# Changing a minibinder against GreA

The target is transcription elongation factor GreA from Francisella tularensis subsp. holarctica.

Target sequence: MANDRVPMTPAGEQALRAELDKLKKIERPAIIEAIAEARDHGDLKENAEYHAARERQGIIEGRIKDIESKLSNAQVIDVTKIQANGMVIFGATVTIMNVDTEEETTYKIVGEDEADIDNQKISVVAPLARALIKKEEGDEITLDTPKGKVTYEIVAVEYK

Starting binder: SLREELKKLLERGEKIEKEMEKAVEEAGGGSAEERLEEATLFKALLINVRMELKYGDPEAITEEEVRSFRKAVEHFRKKLERMRRNR

Modelled complex:
Amino acid sequence: MANDRVPMTPAGEQALRAELDKLKKIERPAIIEAIAEARDHGDLKENAEYHAARERQGIIEGRIKDIESKLSNAQVIDVTKIQANGMVIFGATVTIMNVDTEEETTYKIVGEDEADIDNQKISVVAPLARALIKKEEGDEITLDTPKGKVTYEIVAVEYK
Amino acid sequence: SLREELKKLLERGEKIEKEMEKAVEEAGGGSAEERLEEATLFKALLINVRMELKYGDPEAITEEEVRSFRKAVEHFRKKLERMRRNR
């Protein structure tokens, strides 16, 4: 279904494939072995160890299923090959300035799975990213926050 | 509705984009980079519309937006036809 596509940067796709490989080749076999060992001990410590291992197994299997679904529906875009004349698109790196404080912040607009605020990557579905999409360098946007409306100016858009 | 029309345009555009990717893979010589850039730009526009349809306010969709996207889809359809003739 066309509406099920998951937008993703090339780095995001590569990271998910690497994580999937690690989960399948390293984490899954290790947790299966840990579960078997925990069952062989047969004491109160073994019970706690067993339950912790089973919980981790569930997390590993759930993550594998999640990644496989996302990669199956991935729509990967490499913006380094285009110049969109300063228009904000998925995968762009956008520098914005708060018009009141003049503080500048740079974000890359990435897929939901790639979001990482500490590394200046915002999800395409986040309110800030949605306000920026289709705007151009020099445009202003206004975002509602708990502290009131904040106005940003788009200072630069890069495709890197 | 405008939303339903935009959704139909998106579906048509995604088919065109997939065919453009095939045409880029088959391209030889110096035109491959230009074709890749065109396909990538169209993909970016399709992503914008998909995000709007999935997460946006249906009532914020305007007639001008639908008209503009329809022109974009037709523009890239014509580019795809040109790519196929010059294969």
């Amino acid at each position: 279904m066309a509406n099920d596509r998951v937008p993703m940067t090339p780095a995001g796709e590569q990271a998910l494939r690497a994580e999937l490989d690690k989960l399948k080749k390293i984490e899954r076999p290790a947790i299966i072995e840990a579960i078997a060992e925990a069952r062989d001990h047969g004491d109160l410590k073994e019970n706690a160890e067993y339950h912790a291992a089973r919980e981790r197994q569930g997390i590993i299997e759930g993550r594998i299923k999640d990644i496989e679904s996302k990669l199956s529906n991935a729509q990967v875009i490499d913006v380094t090959k285009i110049q969109a004349n300063g228009m904000v698109i998925f995968g762009a790196t956008v520098t914005i300035m708060n018009v009141d404080t003049e503080e500048e912040t740079t974000y890359k607009i990435v897929g939901e799975d790639e979001a990482d605020i500490d590394n200046q990557k915002i999800s395409v579905v986040a309110p800030l990213a949605r306000a920026l999409i289709k705007k151009e360098e020099g445009d202003e946007i206004t975002l509602d926050t708990p502290k009131g409306k904040v106005t940003y100016e788009i200072v630069a858009v890069e495709y890197k | 509705s405008l939303r339903e029309e935009l959704k139909k345009l998106l579906e048509r555009g995604e088919k065109i984009e997939k065919e453009m990717e095939k045409a880029v893979e088959e391209a030889g010589g110096g035109s491959a980079e230009e074709r890749l850039e065109e396909a990538t730009l169209f993909k970016a526009l399709l992503i914008n519309v998909r995000m709007e349809l999935k997460y946006g306010d249906p009532e914020a969709i305007t007639e001008e937006e639908v008209r503009s996207f329809r022109k974009a889809v037709e523009h890239f359809r014509k580019k795809l036809e040109r790519m196929r003739r010059n294969r």

All structures and all gains or losses in binding described here are computed predictions, and none has been checked by experiment.

## Trial 1: alanine 44 to valine, asparagine 48 to tyrosine, glutamate 52 to glutamine

In the starting binder, Ala44 rests against target Ile89, Asn48 meets target Ile133 and Lys134, and Glu52 grazes that lysine. Together the changes are predicted to weaken binding and are dropped. The variant cannot be placed reliably on GreA. Branched valine may crowd position 44, but its effect is not isolated.

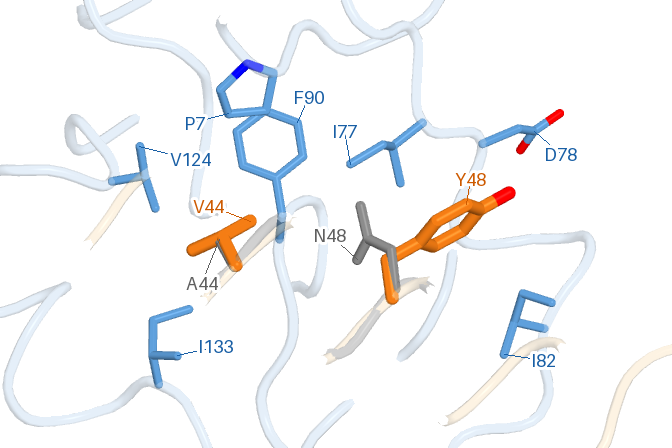
Asparagine 48 to tyrosine and alanine 44 to valine near target Ile77, Phe90 and Ile133, with the old binder overlaid on the new pose (old side chains gray, new orange, target blue). Throughout, dashed lines are the polar contacts of just the one model drawn; a bond that most other predictions lack is treated as absent in the text.

## Trial 2: asparagine 48 to leucine, valine 49 to leucine, arginine 50 to tyrosine

Binder Asn48 touches target Ile133 and Lys134, Val49 has no steady partner, and Arg50 lies against target Arg5 while hydrogen bonding to target Gln75. The changes are predicted to be tolerated, and the starting design remains the running best. Leu48 adds target Ile89, while Tyr50 meets target Asp4 and Arg5 but gives up the hydrogen bond. Gains and losses may cancel.

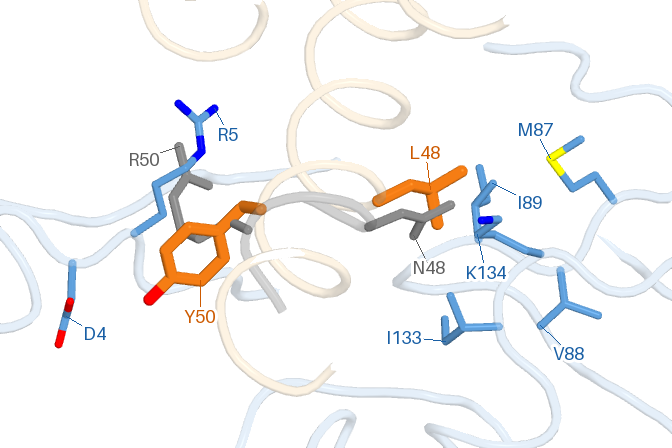
Asparagine 48 to leucine and arginine 50 to tyrosine, with target Asp4, Arg5, Ile89, Ile133 and Lys134.

## Trial 3: alanine 44 to arginine

The methyl group of binder Ala44 sits against target Ile89. Arginine is predicted to diminish binding greatly and is rejected. No dependable arrangement emerges, probably because a long, charged side chain fits poorly against this close, nonpolar surface.

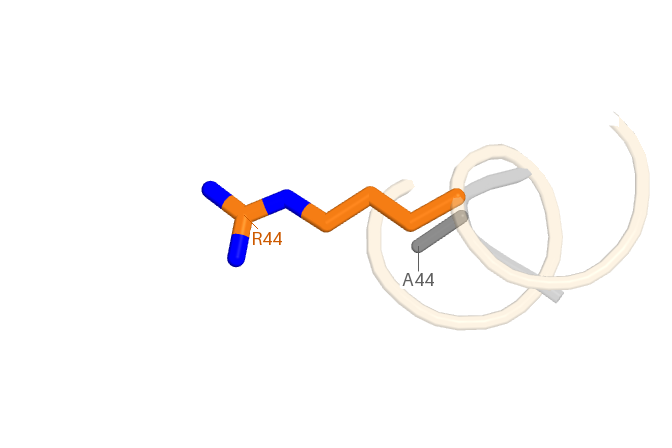
Alanine 44 to arginine, with the old binder overlaid on the new pose and no target residue near enough to draw.

## Trial 4: lysine 43 to isoleucine

Binder Lys43 lies along target Gln75 and Ile77 and hydrogen bonds to the backbone of target Val76. Predicted binding is about the same, so lysine stays. Isoleucine keeps both packing partners without the hydrogen bond, suggesting that this bond is dispensable.

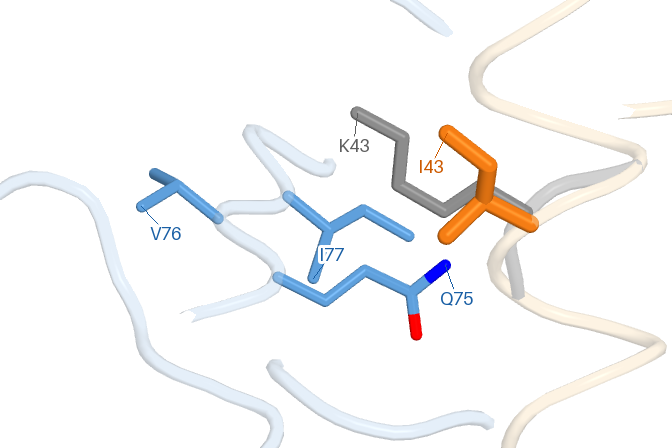
Lysine 43 to isoleucine beside target Gln75, Val76 and Ile77.

## Trial 5: glycine 30 to glutamate, arginine 84 to lysine

Neither binder residue touches GreA consistently. The pair is predicted to be tolerated, without benefit, and is not kept. The replacements also lack steady partners, which likely explains the indifference.

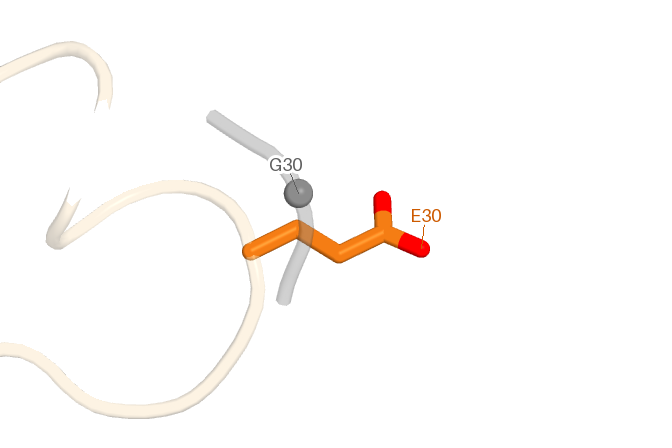
Glycine 30 to glutamate, with no target residue in drawing range.

## Trial 6: alanine 44 to tyrosine, methionine 51 to valine, tyrosine 55 to isoleucine

Binder Ala44 contacts target Ile89, Met51 contacts target Pro7 and Val124, and Tyr55 contacts target Val125 and Arg130, with a backbone hydrogen bond to the latter. The modelled interface deteriorates sharply, and the set is discarded. The new contacts are uncertain. Added bulk at 44 or shorter reach at 51 and 55 could each spoil the fit.

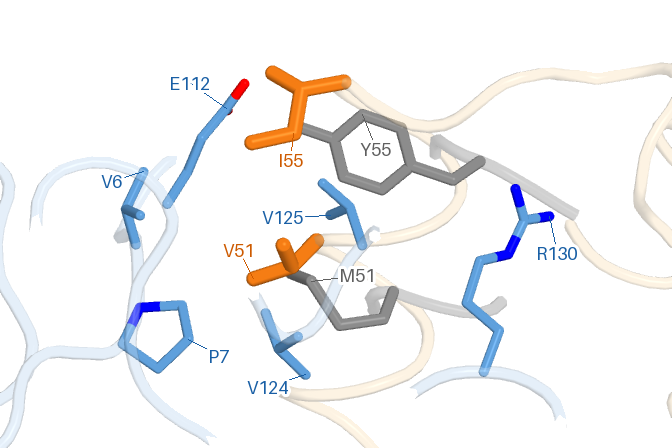
Methionine 51 to valine and tyrosine 55 to isoleucine, with target Pro7, Val124, Val125 and Arg130.

## Trial 7: methionine 51 to tryptophan

Binder Met51 nestles against target Pro7 and Val124. This change alone is predicted to weaken binding severely, so methionine stays. With no trustworthy placement to inspect, the likely explanation is that a rigid double ring cannot fit where a slender, flexible chain does.

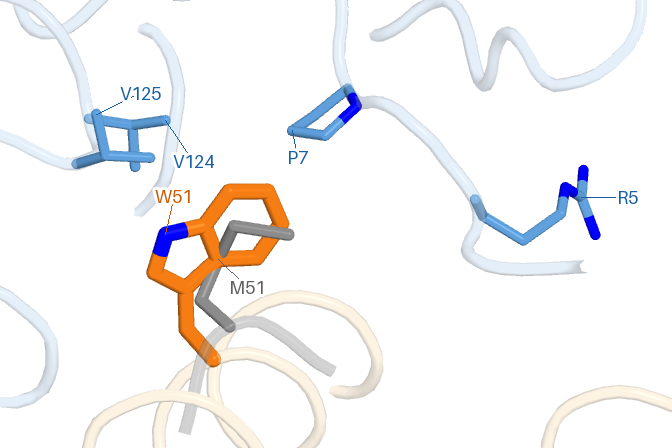
Methionine 51 to tryptophan near target Arg5, Pro7, Val124 and Val125.

## Trial 8: asparagine 48 to leucine, arginine 50 to tyrosine, lysine 54 to leucine

Binder Asn48 meets target Ile133 and Lys134, Arg50 meets target Arg5 and Gln75, and Lys54 has no lasting contact. The combination is predicted to be very damaging and is dropped. Its binding geometry is unresolved. The first two changes are tolerated in trial 2, so suspicion falls on position 54, although that trial also changes position 49 and the contacts offer no explanation.

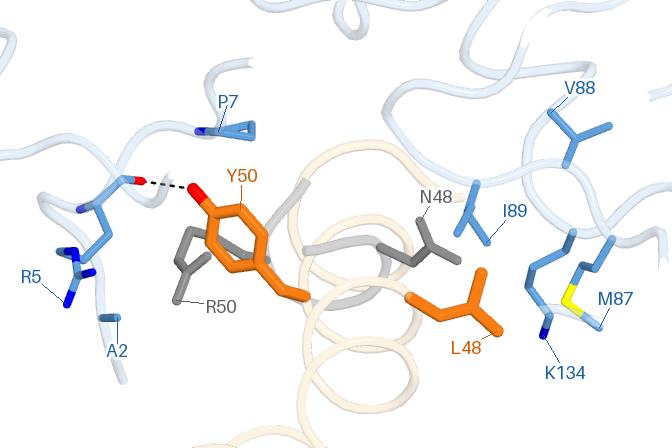
Asparagine 48 to leucine and arginine 50 to tyrosine, with target Arg5, Pro7, Ile89 and Lys134.

## Trial 9: glutamate 52 to glutamine

Binder Glu52 only brushes target Lys134. Removing its charge is predicted to make little difference, and the running best stands. Glutamine brushes the same lysine, so this charge pairing probably contributes little.

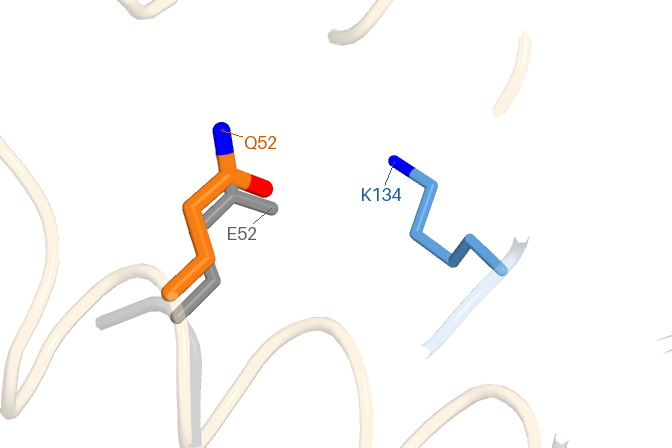
Glutamate 52 to glutamine beside target Lys134.

## Trial 10: lysine 7 to alanine, asparagine 48 to tyrosine

Binder Lys7 has no steady partner, while Asn48 lies against target Ile133 and Lys134. The pair is predicted to boost binding and becomes the running best. Tyr48 keeps the same neighbours, binder Glu17 gains a salt bridge to target Arg5, and binder Leu41 reaches target Ile82. These additions may explain the gain, but neither change can be credited alone. Tyr48 is evidently acceptable, as is Gln52, which points to Val44 as the likely problem in trial 1.

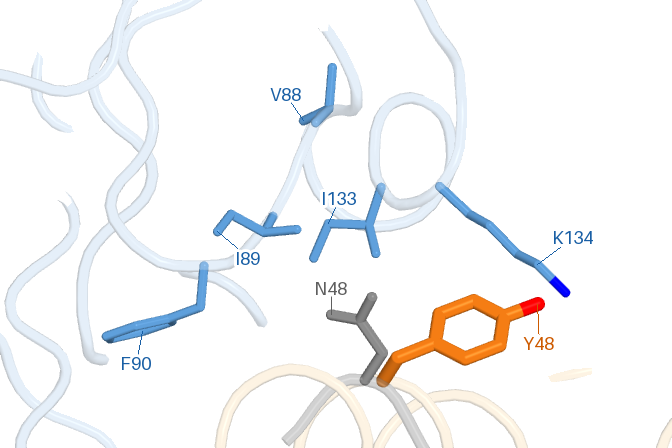
Asparagine 48 to tyrosine among target Ile89, Phe90, Ile133 and Lys134.

## Trial 11: leucine 45 to glutamine

Binder Leu45 makes no regular contact with GreA. The modelled interface improves slightly, and the change is carried forward. Gln45 has no steady partner either, but binder Glu14 gains a hydrogen bond to target Gln75, and binder Arg50 again touches target Arg5. Any benefit seems indirect.

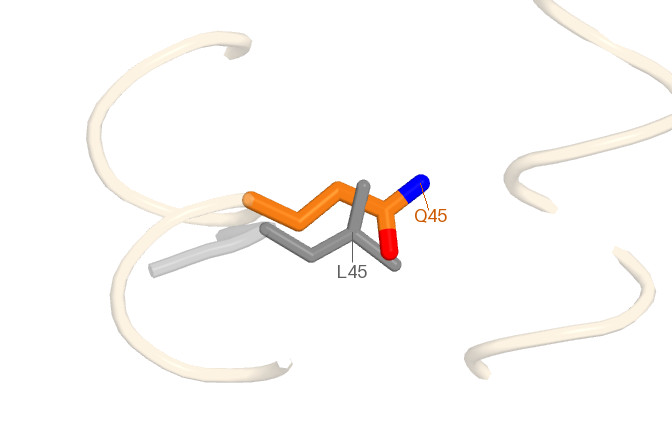
Leucine 45 to glutamine, with no target residue close enough to show.

## Trial 12: lysine 43 to glutamine, tyrosine 48 to glycine, lysine 79 to arginine

Binder Lys43 contacts target Gln75, Ile77 and the Val76 backbone, Tyr48 covers target Ile133 and Lys134, and Lys79 has no stable partner. The set is predicted to strengthen binding, and all three changes join the running best. Gln43 retains only target Ile77, and Gly48 scarcely reaches target Ile133. Meanwhile, binder Leu41, Gln45 and Ile47 pick up target Ala84, Met87 and Gln75, respectively, although binder Glu14 loses its polar contacts. Removing the ring may let the helix settle differently, but the individual effects cannot be separated.

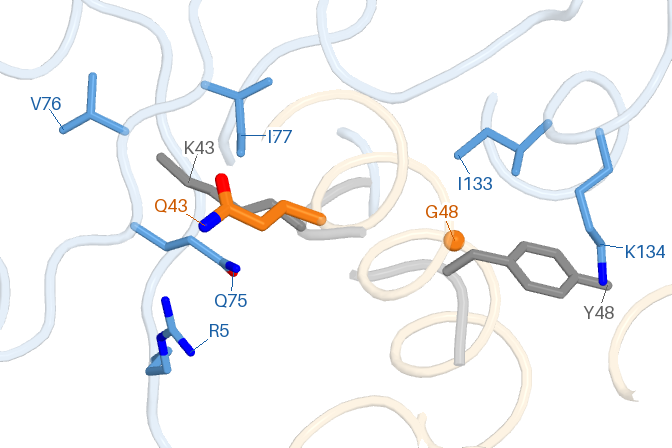
Lysine 43 to glutamine and tyrosine 48 to glycine, with target Gln75, Val76, Ile77, Ile133 and Lys134.

## Trial 13: glutamate 17 to arginine, glutamine 43 to threonine

Binder Glu17 forms a salt bridge with target Arg5 and a hydrogen bond with target Gln75, while Gln43 touches target Ile77. The changes are predicted to be tolerated but are not adopted. Arg17 puts like charges together at target Arg5, and Thr43 meets target Gln75 and Ile77. A new salt bridge from binder Lys54 to target Asp4 may help offset the repulsion.

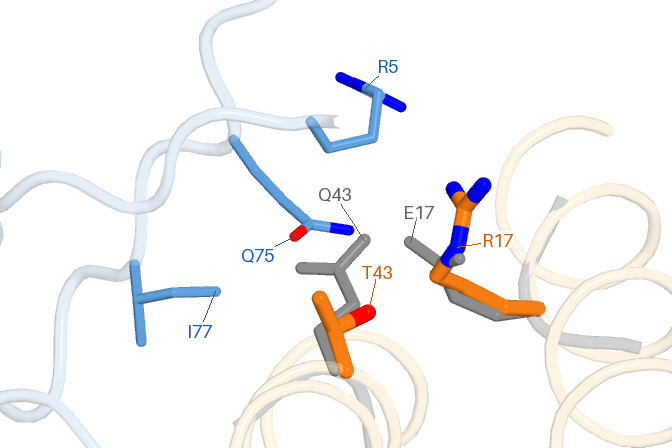
Glutamine 43 to threonine and glutamate 17 to arginine near target Arg5, Gln75 and Ile77.

## Trial 14: glutamate 17 to isoleucine

Binder Glu17 again starts paired with target Arg5 and Gln75. Predicted binding holds level, and glutamate stays. Isoleucine loses both interactions while binder Leu41 gains target Ile82. The salt bridge appears nonessential, perhaps because water competes for such charged groups.

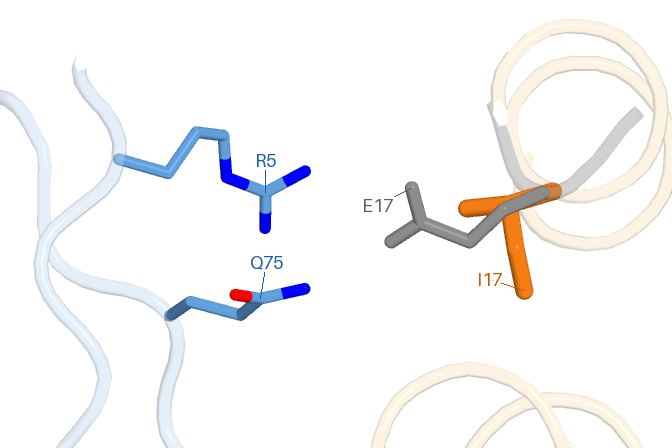
Glutamate 17 to isoleucine with target Arg5 and Gln75.

## Trial 15: glutamine 43 to phenylalanine

Binder Gln43 leans on target Ile77. The change is predicted to be neutral and is set aside. Phenylalanine touches the same isoleucine, as does every residue tried here, suggesting a position with room for varied shapes.

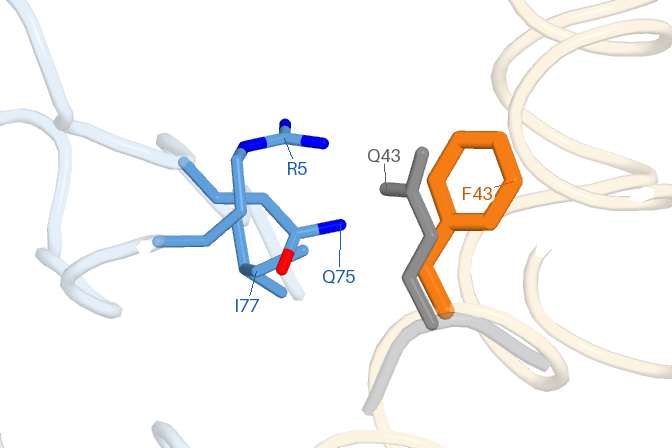
Glutamine 43 to phenylalanine near target Arg5, Gln75 and Ile77.

## Trial 16: glutamate 37 to serine, threonine 40 to asparagine

Binder Glu37 lies against target Lys81 and Ile82 and hydrogen bonds to the backbone of target Gln83; binder Thr40 shares that isoleucine. The pair is predicted to diminish binding and is rejected. Ser37 bonds to the backbone of target Lys81 instead and loses the packing, while Asn40 still touches target Ile82. Serine may be too short to hold this loop, though position 40 could also contribute.

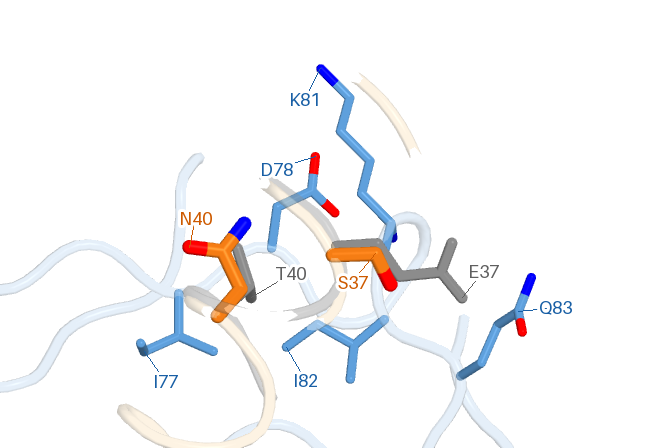
Glutamate 37 to serine and threonine 40 to asparagine beside target Lys81, Ile82 and Gln83.

## Trial 17: glutamate 14 to asparagine

Binder Glu14 now makes only glancing contact with target Asn3. The change is predicted to be advantageous and enters the running best. Asn14 merely skims target Ala2 and Asn3, but binder Arg50 gains packing against target Asn3 and a hydrogen bond to the backbone of target Arg5. A shorter, neutral side chain may let GreA's N-terminal segment settle closer.

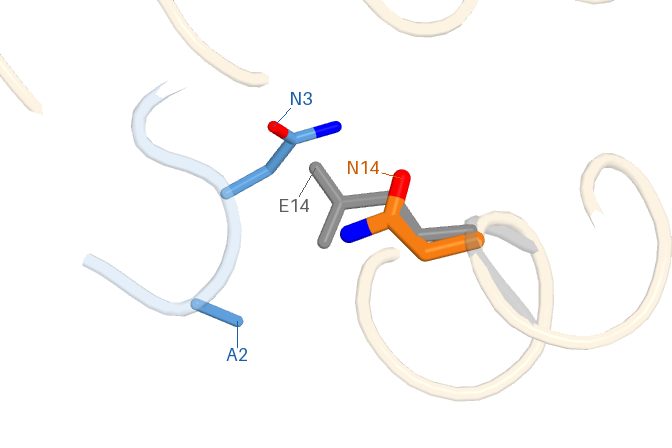
Glutamate 14 to asparagine beside target Ala2 and Asn3.

## Trial 18: asparagine 14 to threonine, glutamate 37 to tryptophan

Binder Asn14 lightly touches target Ala2 and Asn3, while Glu37 engages target Ile82 and the Gln83 backbone. The modelled interface deteriorates markedly, and neither change is kept. The binder has no reliable placement. Tryptophan may crowd the loop and forfeit glutamate's hydrogen bond, but a cost from threonine cannot be excluded.

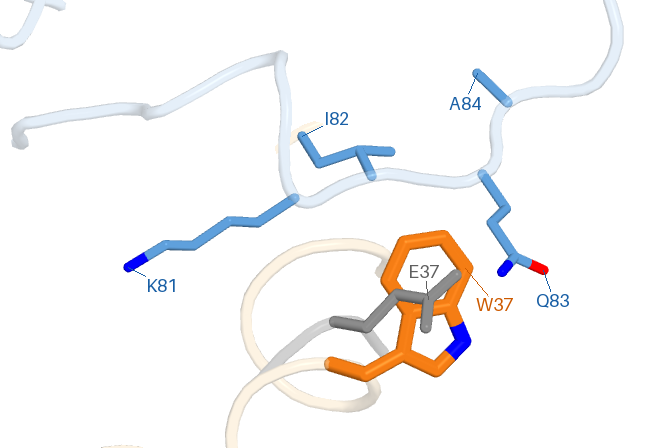
Glutamate 37 to tryptophan with target Lys81, Ile82, Gln83 and Ala84.

## The final design and what GreA wants

The overall best comes from trial 17. It carries lysine 7 to alanine, glutamate 14 to asparagine, lysine 43 to glutamine, leucine 45 to glutamine, asparagine 48 to glycine and lysine 79 to arginine. It is predicted to bind far better than the start, with moderate confidence in the modelled interface.

Final binder: SLREELAKLLERGNKIEKEMEKAVEEAGGGSAEERLEEATLFQAQLIGVRMELKYGDPEAITEEEVRSFRKAVEHFRKRLERMRRNR

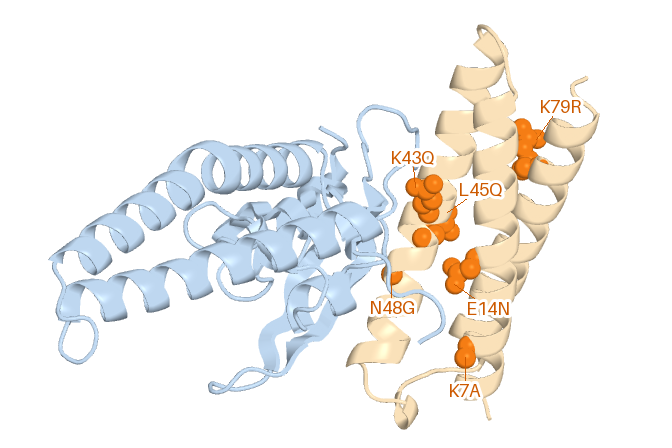
The whole final complex, with the target pale blue, the binder pale orange and side chains that differ from the start as orange spheres.

The predictions favor a binder whose second helix fits closely along GreA's nonpolar surface. They prefer small Ala44 against target Ile89 and flexible Met51 against target Pro7 and Val124. Between them, hydrophobic Ile47, never varied, contacts target Pro7, Gln75, Ile77 and Phe90. At one end, binder Glu37 and Thr40 hold the target loop around Ile82, where position 37 seems to suit a long hydrogen bond acceptor. At the other, aromatic Tyr55 covers target Val125 and Arg130. Evidence for both ends comes only from combined changes.

Around this core, the predictions favor asparagine over glutamate at binder position 14 and, slightly, glutamine over leucine at 45. Positions 17, 43 and 48 accept varied side chains, and the salt bridge from 17 to target Arg5 appears optional. Above all, they argue against larger residues at 44 and a bulky ring at 51, and they suggest caution in replacing binder Glu37 or Lys54.